Scientist: The target is a DUF503 domain-containing protein from Clostridia, with this sequence: MLVVGICSFDLLLHEGASLKEKRMIVQSLMKRVSSRYNVSVAEIDKQDKWQIAGIGFSCVGNDRRHVERMLQEILRFIEADGRGEVMNIEREMIT

The starting minibinder is: SRRVELVMNLDESEEEELVITLDVNDEELERELEREFKKLEEKLAKRGLSPDLKAVAGVALVSYLIKRFKEENGGKFKPVDRMEVEKRRKN

Predicted complex (target, then binder):
């Protein structure tokens, strides 16, 4: 059975003085997430803002509980990265 | 490569759109992306997902199709040169 977990959140950066700086920080984070986890991740909103990024990711599996754990683990990884505050988390499971 | 723009309405008022812009190197992939993206929009219109979650679903589909196409072709070429994602508000 195919299970798709989807999640969106805002990342409010603690530092950064320019849109260029924000993009470098966000792109670095997204690359680290995608290299550590088997997920699709992208900036989906607020690309024109220098202190905040709208980020989304998706995780695919065959077990609902496993996918839920993966979503939670990825969120913890992003929070532990320490570059910003994770806000406005939304998530859903599609089967 | 050809420039492809995939557009999905994110709410019932049609005031907010997901736009995915790609430089696609394969005509068959281009047609599949357009077809499947429209089907997903129709499926998501029946669900009470937020605009952000619909956007994530759209990006997930596109990423999946690109990855699958690359794997089916032995990974020897890059089927998409560039992918940009944004939410766009209609005036």
């Amino acid at each position: 059975m195919l299970v798709v977990g989807i999640c969106s959140f805002d990342l409010l950066l603690h530092e950064g003085a320019s849109l260029k700086e924000k993009r470098m920080i966000v792109q670095s984070l997204m690359k680290r997430v995608s290299s550590r986890y088997n997920v699709s991740v992208a900036e989906i909103d607020k690309q024109d803002k220098w202190q905040i990024a709208g980020i989304g990711f998706s995780c695919v599996g065959n077990d609902r509980r496993h996918v839920e754990r993966m979503l939670q683990e990825i969120l913890r990884f992003i929070e532990a990265d320490g570059r910003g505050e994770v806000m406005n988390i939304e998530r859903e499971m599609i089967t | 490569s050809r420039r492809v723009e995939l557009v999905m309405n994110l709410d019932e008022s049609e005031e907010e759109e997901l736009v995915i812009t790609l430089d696609v190197n394969d005509e068959e992939l281009e047609r599949e992306l357009e077809r499947e993206f429209k089907k997903l929009e129709e499926k998501l219109a029946k669900r009470g997902l937020s605009p952000d979650l619909k956007a994530v679903a759209g990006v997930a589909l596109v990423s999946y199709l690109i990855k699958r196409f690359k794997e089916e072709n032995g990974g020897k070429f890059k089927p998409v040169d560039r992918m940009e994602v944004e939410k766009r508000r209609k005036n």

Colleague: All structures and outcomes here are computed, and none has been checked by experiment.

Scientist: If we mutate the binder's alanine 60 to leucine, does it hold onto the target any differently?

Colleague: Yes, it is predicted to lose hold. Ala60, in helix 2, only grazes the target's Ser58, and with leucine the binder has no reliable placement. There may be too little room for a larger side chain.

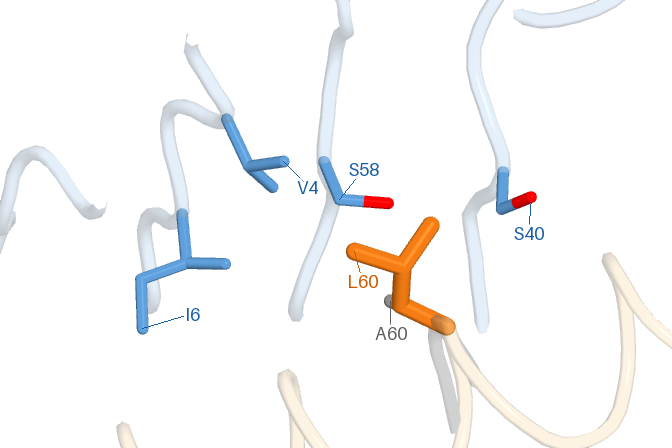
Alanine 60 to leucine, with the old side chain gray, the new one orange, and target Val4, Ile6, Ser40 and Ser58 blue. Dashes in these pictures mark polar contacts in a single prediction; only those that persist from model to model count as bonds in the text.

Scientist: What is your best estimate for leucine 53 to phenylalanine?

Colleague: It greatly weakens predicted binding. Leu53, also in helix 2, rests against the target's Ile6, Cys7, Glu90 and Arg91. Phenylalanine leaves the docking uncertain, perhaps because a rigid ring cannot fit there.

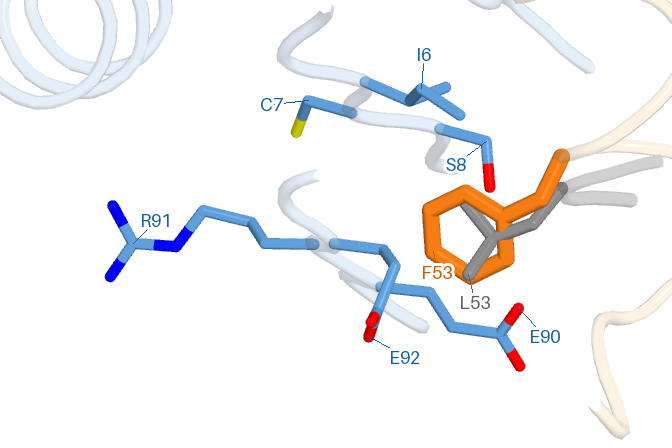
Leucine 53 to phenylalanine, near target Ile6, Cys7, Glu90 and Arg91.

Scientist: How does leucine 53 to tyrosine fare against the parent sequence?

Colleague: Far worse in the model, again without a dependable complex. Tyrosine adds a hydroxyl, but probably shares phenylalanine's problem of bulk.

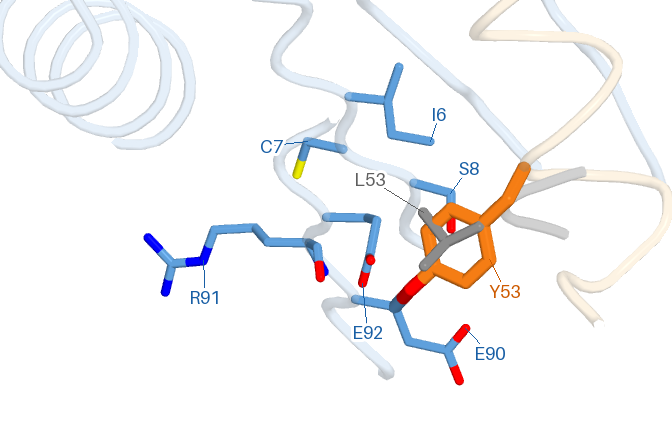
Leucine 53 to tyrosine, near target Ile6, Cys7, Glu90 and Arg91.

Scientist: Does leucine 53 to valine change the hold?

Colleague: Yes, the predicted hold loosens, and the binder's placement is doubtful. Valine is shorter and branches next to the backbone, so it may miss the surface leucine reaches and suit the helix less well.

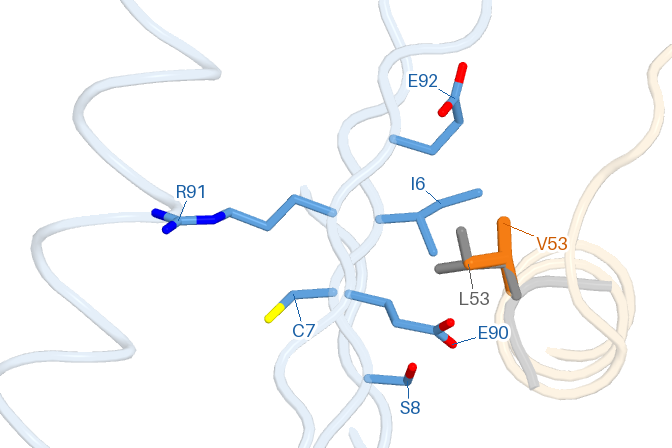
Leucine 53 to valine, near target Ile6, Cys7, Glu90 and Arg91.

Scientist: Would glutamate 86 to serine strengthen, weaken or preserve binding?

Colleague: Preserve it, by this estimate, and the parent sequence stays. In the binder's strand 3, either residue just brushes the target's Ile44 and Gln47, so the negative charge seems dispensable.

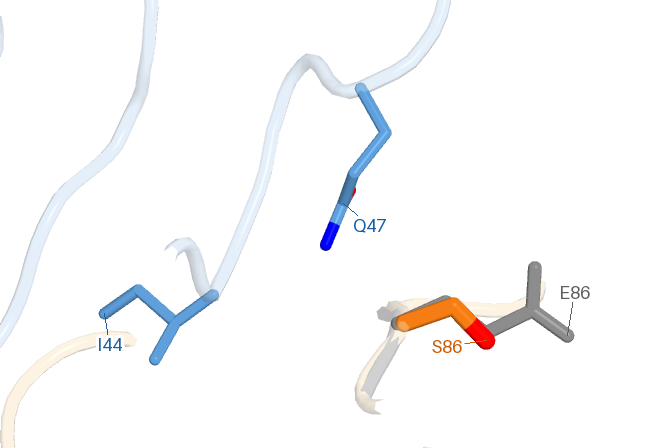
Glutamate 86 to serine, beside target Ile44 and Gln47.

Scientist: How does leucine 49 to tyrosine compare?

Colleague: It fares worse in the prediction. Leu49, in the loop before helix 2, leans on the target's Glu92. Tyrosine yields no trustworthy arrangement, so a poor fit for the ring is only a guess.

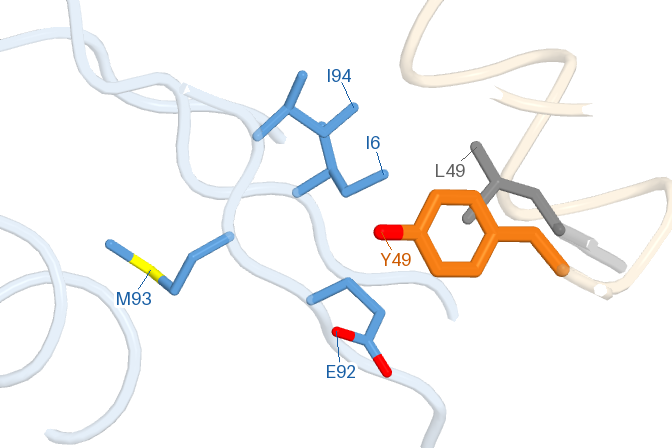
Leucine 49 to tyrosine, near target Ile6, Glu92, Met93 and Ile94.

Scientist: With alanine 57 to lysine, does the binder hold on differently?

Colleague: Yes, it is expected to lose much of its hold. Ala57, in helix 2, lightly touches the target's Ile6, while the lysine variant finds no clear placement. A long, charged side chain probably sits badly against that hydrophobic residue.

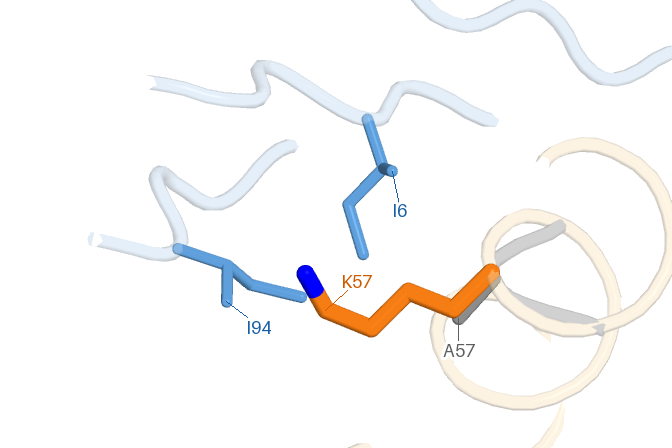
Alanine 57 to lysine, laid onto the earlier design's pose, near target Ile6 and Ile94.

Scientist: What is your estimate for glutamate 86 to tyrosine?

Colleague: It greatly strengthens predicted binding, and this variant becomes the parent sequence. Tyr86 only skims the target's Ile44 and Gln47, as glutamate does, so the contacts don't explain the gain. Losing the charge is unlikely to be enough, since serine does that too.

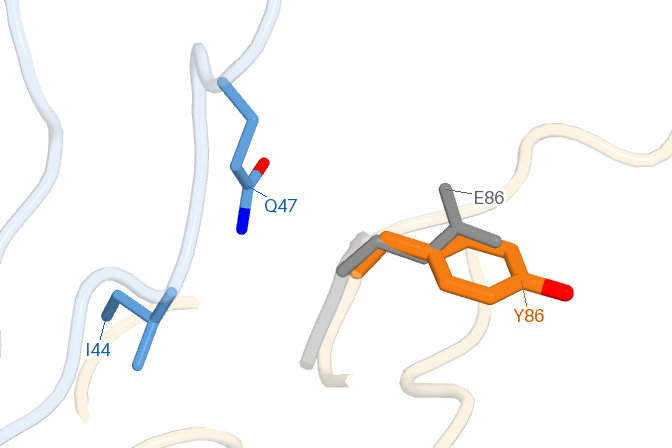
Glutamate 86 to tyrosine, beside target Ile44 and Gln47.

Scientist: How does aspartate 52 to glutamate fare against this parent sequence?

Colleague: Worse, as modelled. Asp52, in helix 2, lies close to the target's negatively charged Asp45 and Glu90. Glutamate keeps the same unfavorable neighbors, and its extra length may make the repulsion harder to avoid.

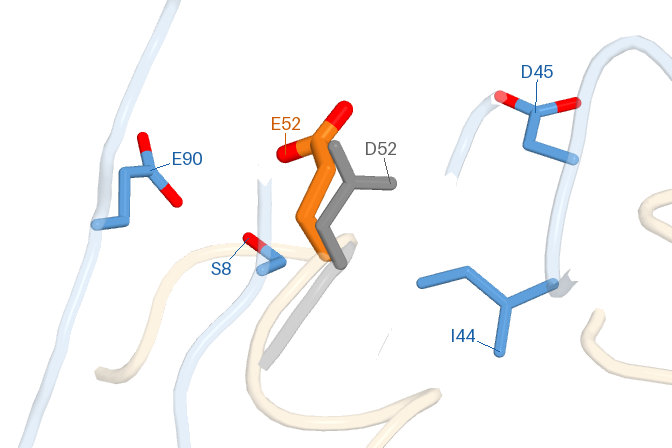
Aspartate 52 to glutamate, near target Ser8, Ile44, Asp45 and Glu90.

Scientist: Does leucine 49 to isoleucine alter the hold?

Colleague: Yes, the predicted hold is much weaker. Both side chains lie against the target's Glu92, so the contacts give no explanation. Taken with tyrosine, this suggests the loop is sensitive to side-chain shape.

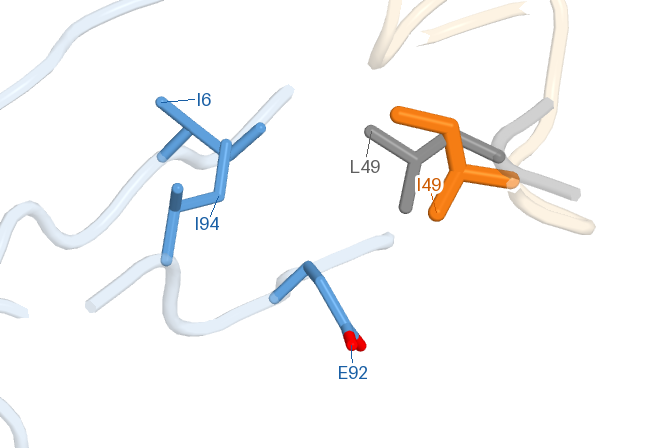
Leucine 49 to isoleucine, near target Ile6, Glu92 and Ile94.

Scientist: What would leucine 53 to isoleucine do to binding?

Colleague: Weaken it, by this estimate. Isoleucine keeps the target's Ile6, Glu90 and Arg91 but trades Cys7 for Glu92, and the binder's Val56 loses touch with target Ser8. With larger, smaller and equal-sized replacements all falling short, leucine's particular shape seems to matter.

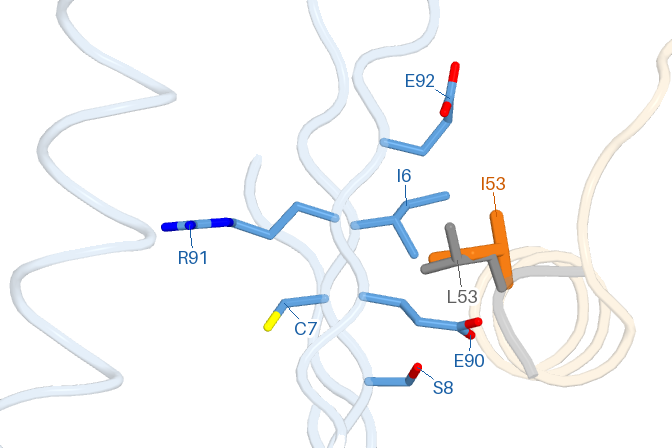
Leucine 53 to isoleucine, near target Ile6, Cys7, Ser8, Glu90, Arg91 and Glu92.

Scientist: How does valine 56 to tryptophan fare?

Colleague: Far worse, according to the prediction. Val56, in helix 2, nestles against the target's strands at Ile6, Ser8, Gly56 and Phe57. With tryptophan no convincing complex emerges, probably because the helix lies too close to admit such a large ring.

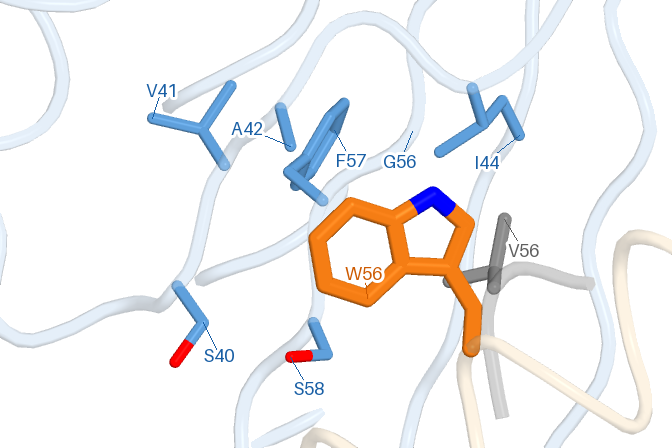
Valine 56 to tryptophan, near target Ser40, Ile44, Gly56, Phe57 and Ser58.

Scientist: If we swap serine 63 to lysine, does the hold change?

Colleague: Yes, it is predicted to hold on far better, and this becomes the parent sequence. Ser63, in helix 2, hydrogen-bonds to the target's Ser40. The longer lysine instead lies along target Val39 and hydrogen-bonds to its backbone.

The binder also shifts. In helix 1, its Glu36 meets target Leu2, while its Lys43 rests on Ile94 and hydrogen-bonds to the backbone of Thr95. Binder Leu49 leaves Glu92, Ser50 gives up its hydrogen bond to Glu90, and Asp52 moves away from the like charge of Asp45. The gain may owe as much to this repositioning as to the lysine's own contacts.

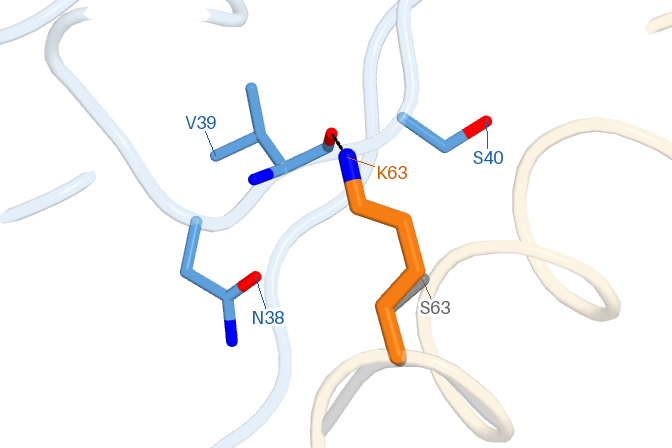
Serine 63 to lysine, with the old binder laid onto the new pose, near target Asn38, Val39 and Ser40.

Scientist: On this parent sequence, what is your estimate for alanine 60 to leucine?

Colleague: It greatly weakens predicted binding. Ala60 sits against the target's Ser58, and leucine spreads onto Ser40, Val41 and Phe57 as well. But the binder shifts, and its Glu36 and Lys43 lose their packing against target Leu2, Ile94 and Thr95. The earlier contacts of binder Leu49 and Ser50 return, as does the repulsion between Asp52 and target Asp45. As in the first round, the extra bulk seems to keep the helix from seating well.

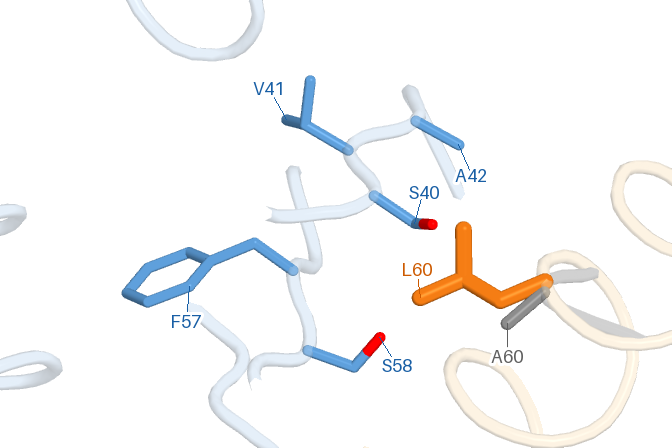
Alanine 60 to leucine, with the old binder laid onto the new pose, near target Ser40, Val41, Phe57 and Ser58.

Scientist: How does glutamate 14 to glycine fare?

Colleague: About equally in the model, so the mutation is not carried forward. Neither residue makes lasting contact with the target from this binder loop, which probably explains the tolerance.

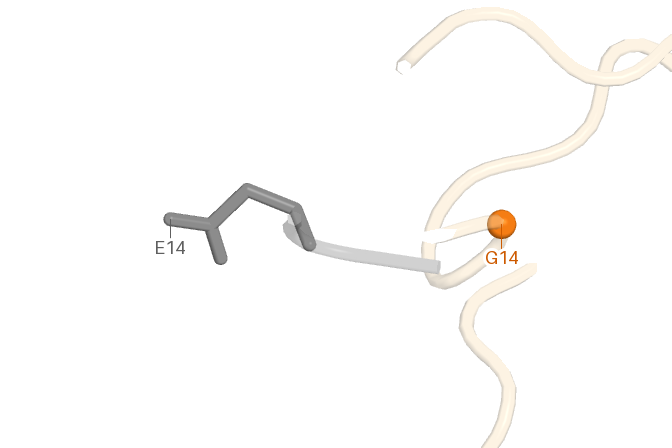
Glutamate 14 to glycine, with the old binder laid onto the new pose and no target residue close enough to draw.

Scientist: Does valine 59 to threonine change the hold?

Colleague: Not really; the prediction is about the same, and we keep valine. Both rest on the target's Ser40 from helix 2. Their shapes are similar, and a hydroxyl is plausibly at ease beside serine.

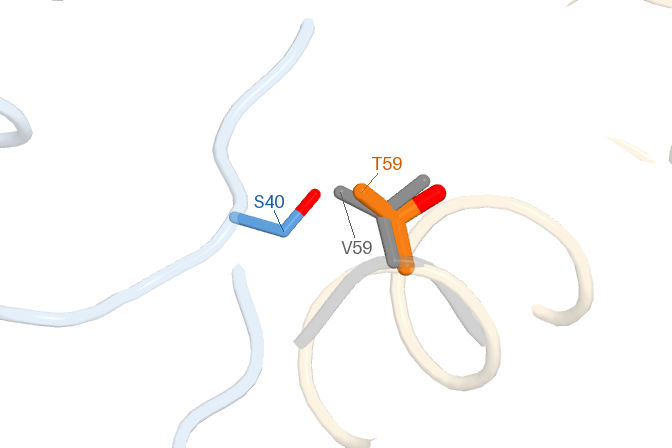
Valine 59 to threonine, beside target Ser40.

Scientist: Which design comes out best overall?

Colleague: The one carrying glutamate 86 to tyrosine and serine 63 to lysine. It is predicted to bind far better than the start, with a confidently modelled interface. Its sequence is: SRRVELVMNLDESEEEELVITLDVNDEELERELEREFKKLEEKLAKRGLSPDLKAVAGVALVKYLIKRFKEENGGKFKPVDRMEVYKRRKN

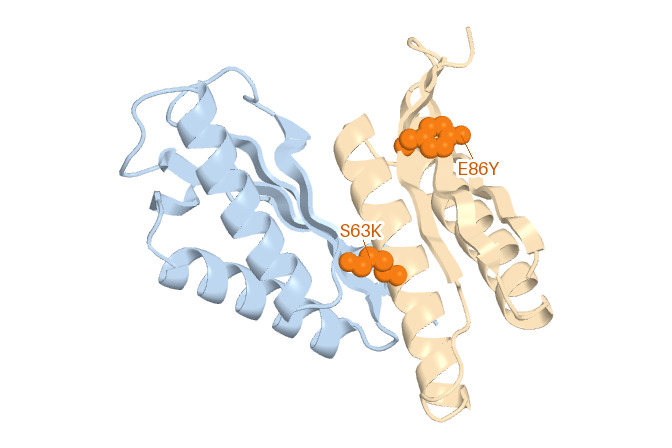
The final complex, with the target pale blue, the binder pale orange, and the side chains that differ from the start as orange spheres.

Scientist: So what does this target want from a binder?

Colleague: The predictions favor a helix lying close against the target's strands. That means leucine at binder position 53, against target Ile6, Ser8 and Ile44, and compact Val56, Ala57 and Ala60 facing Ile6, Ser40, Phe57 and Ser58. Position 59 takes valine or threonine. Further along, Lys63 reaches the target's Val39 backbone, and binder Leu61 and Tyr64 cover target Val60, though those two are not varied here.

Alongside that helix, binder Glu36 meets target Leu2, Lys43 and Leu44 meet Ile94, and Arg47 forms a salt bridge with Glu92. Tyrosine is favored at 86, for reasons the contacts leave open.

The predictions argue against rings or branching next to the backbone at 49 and 53, a longer acidic side chain at 52, and bulky or long residues at 56, 57 and 60, where small side chains appear to let the helix sit close.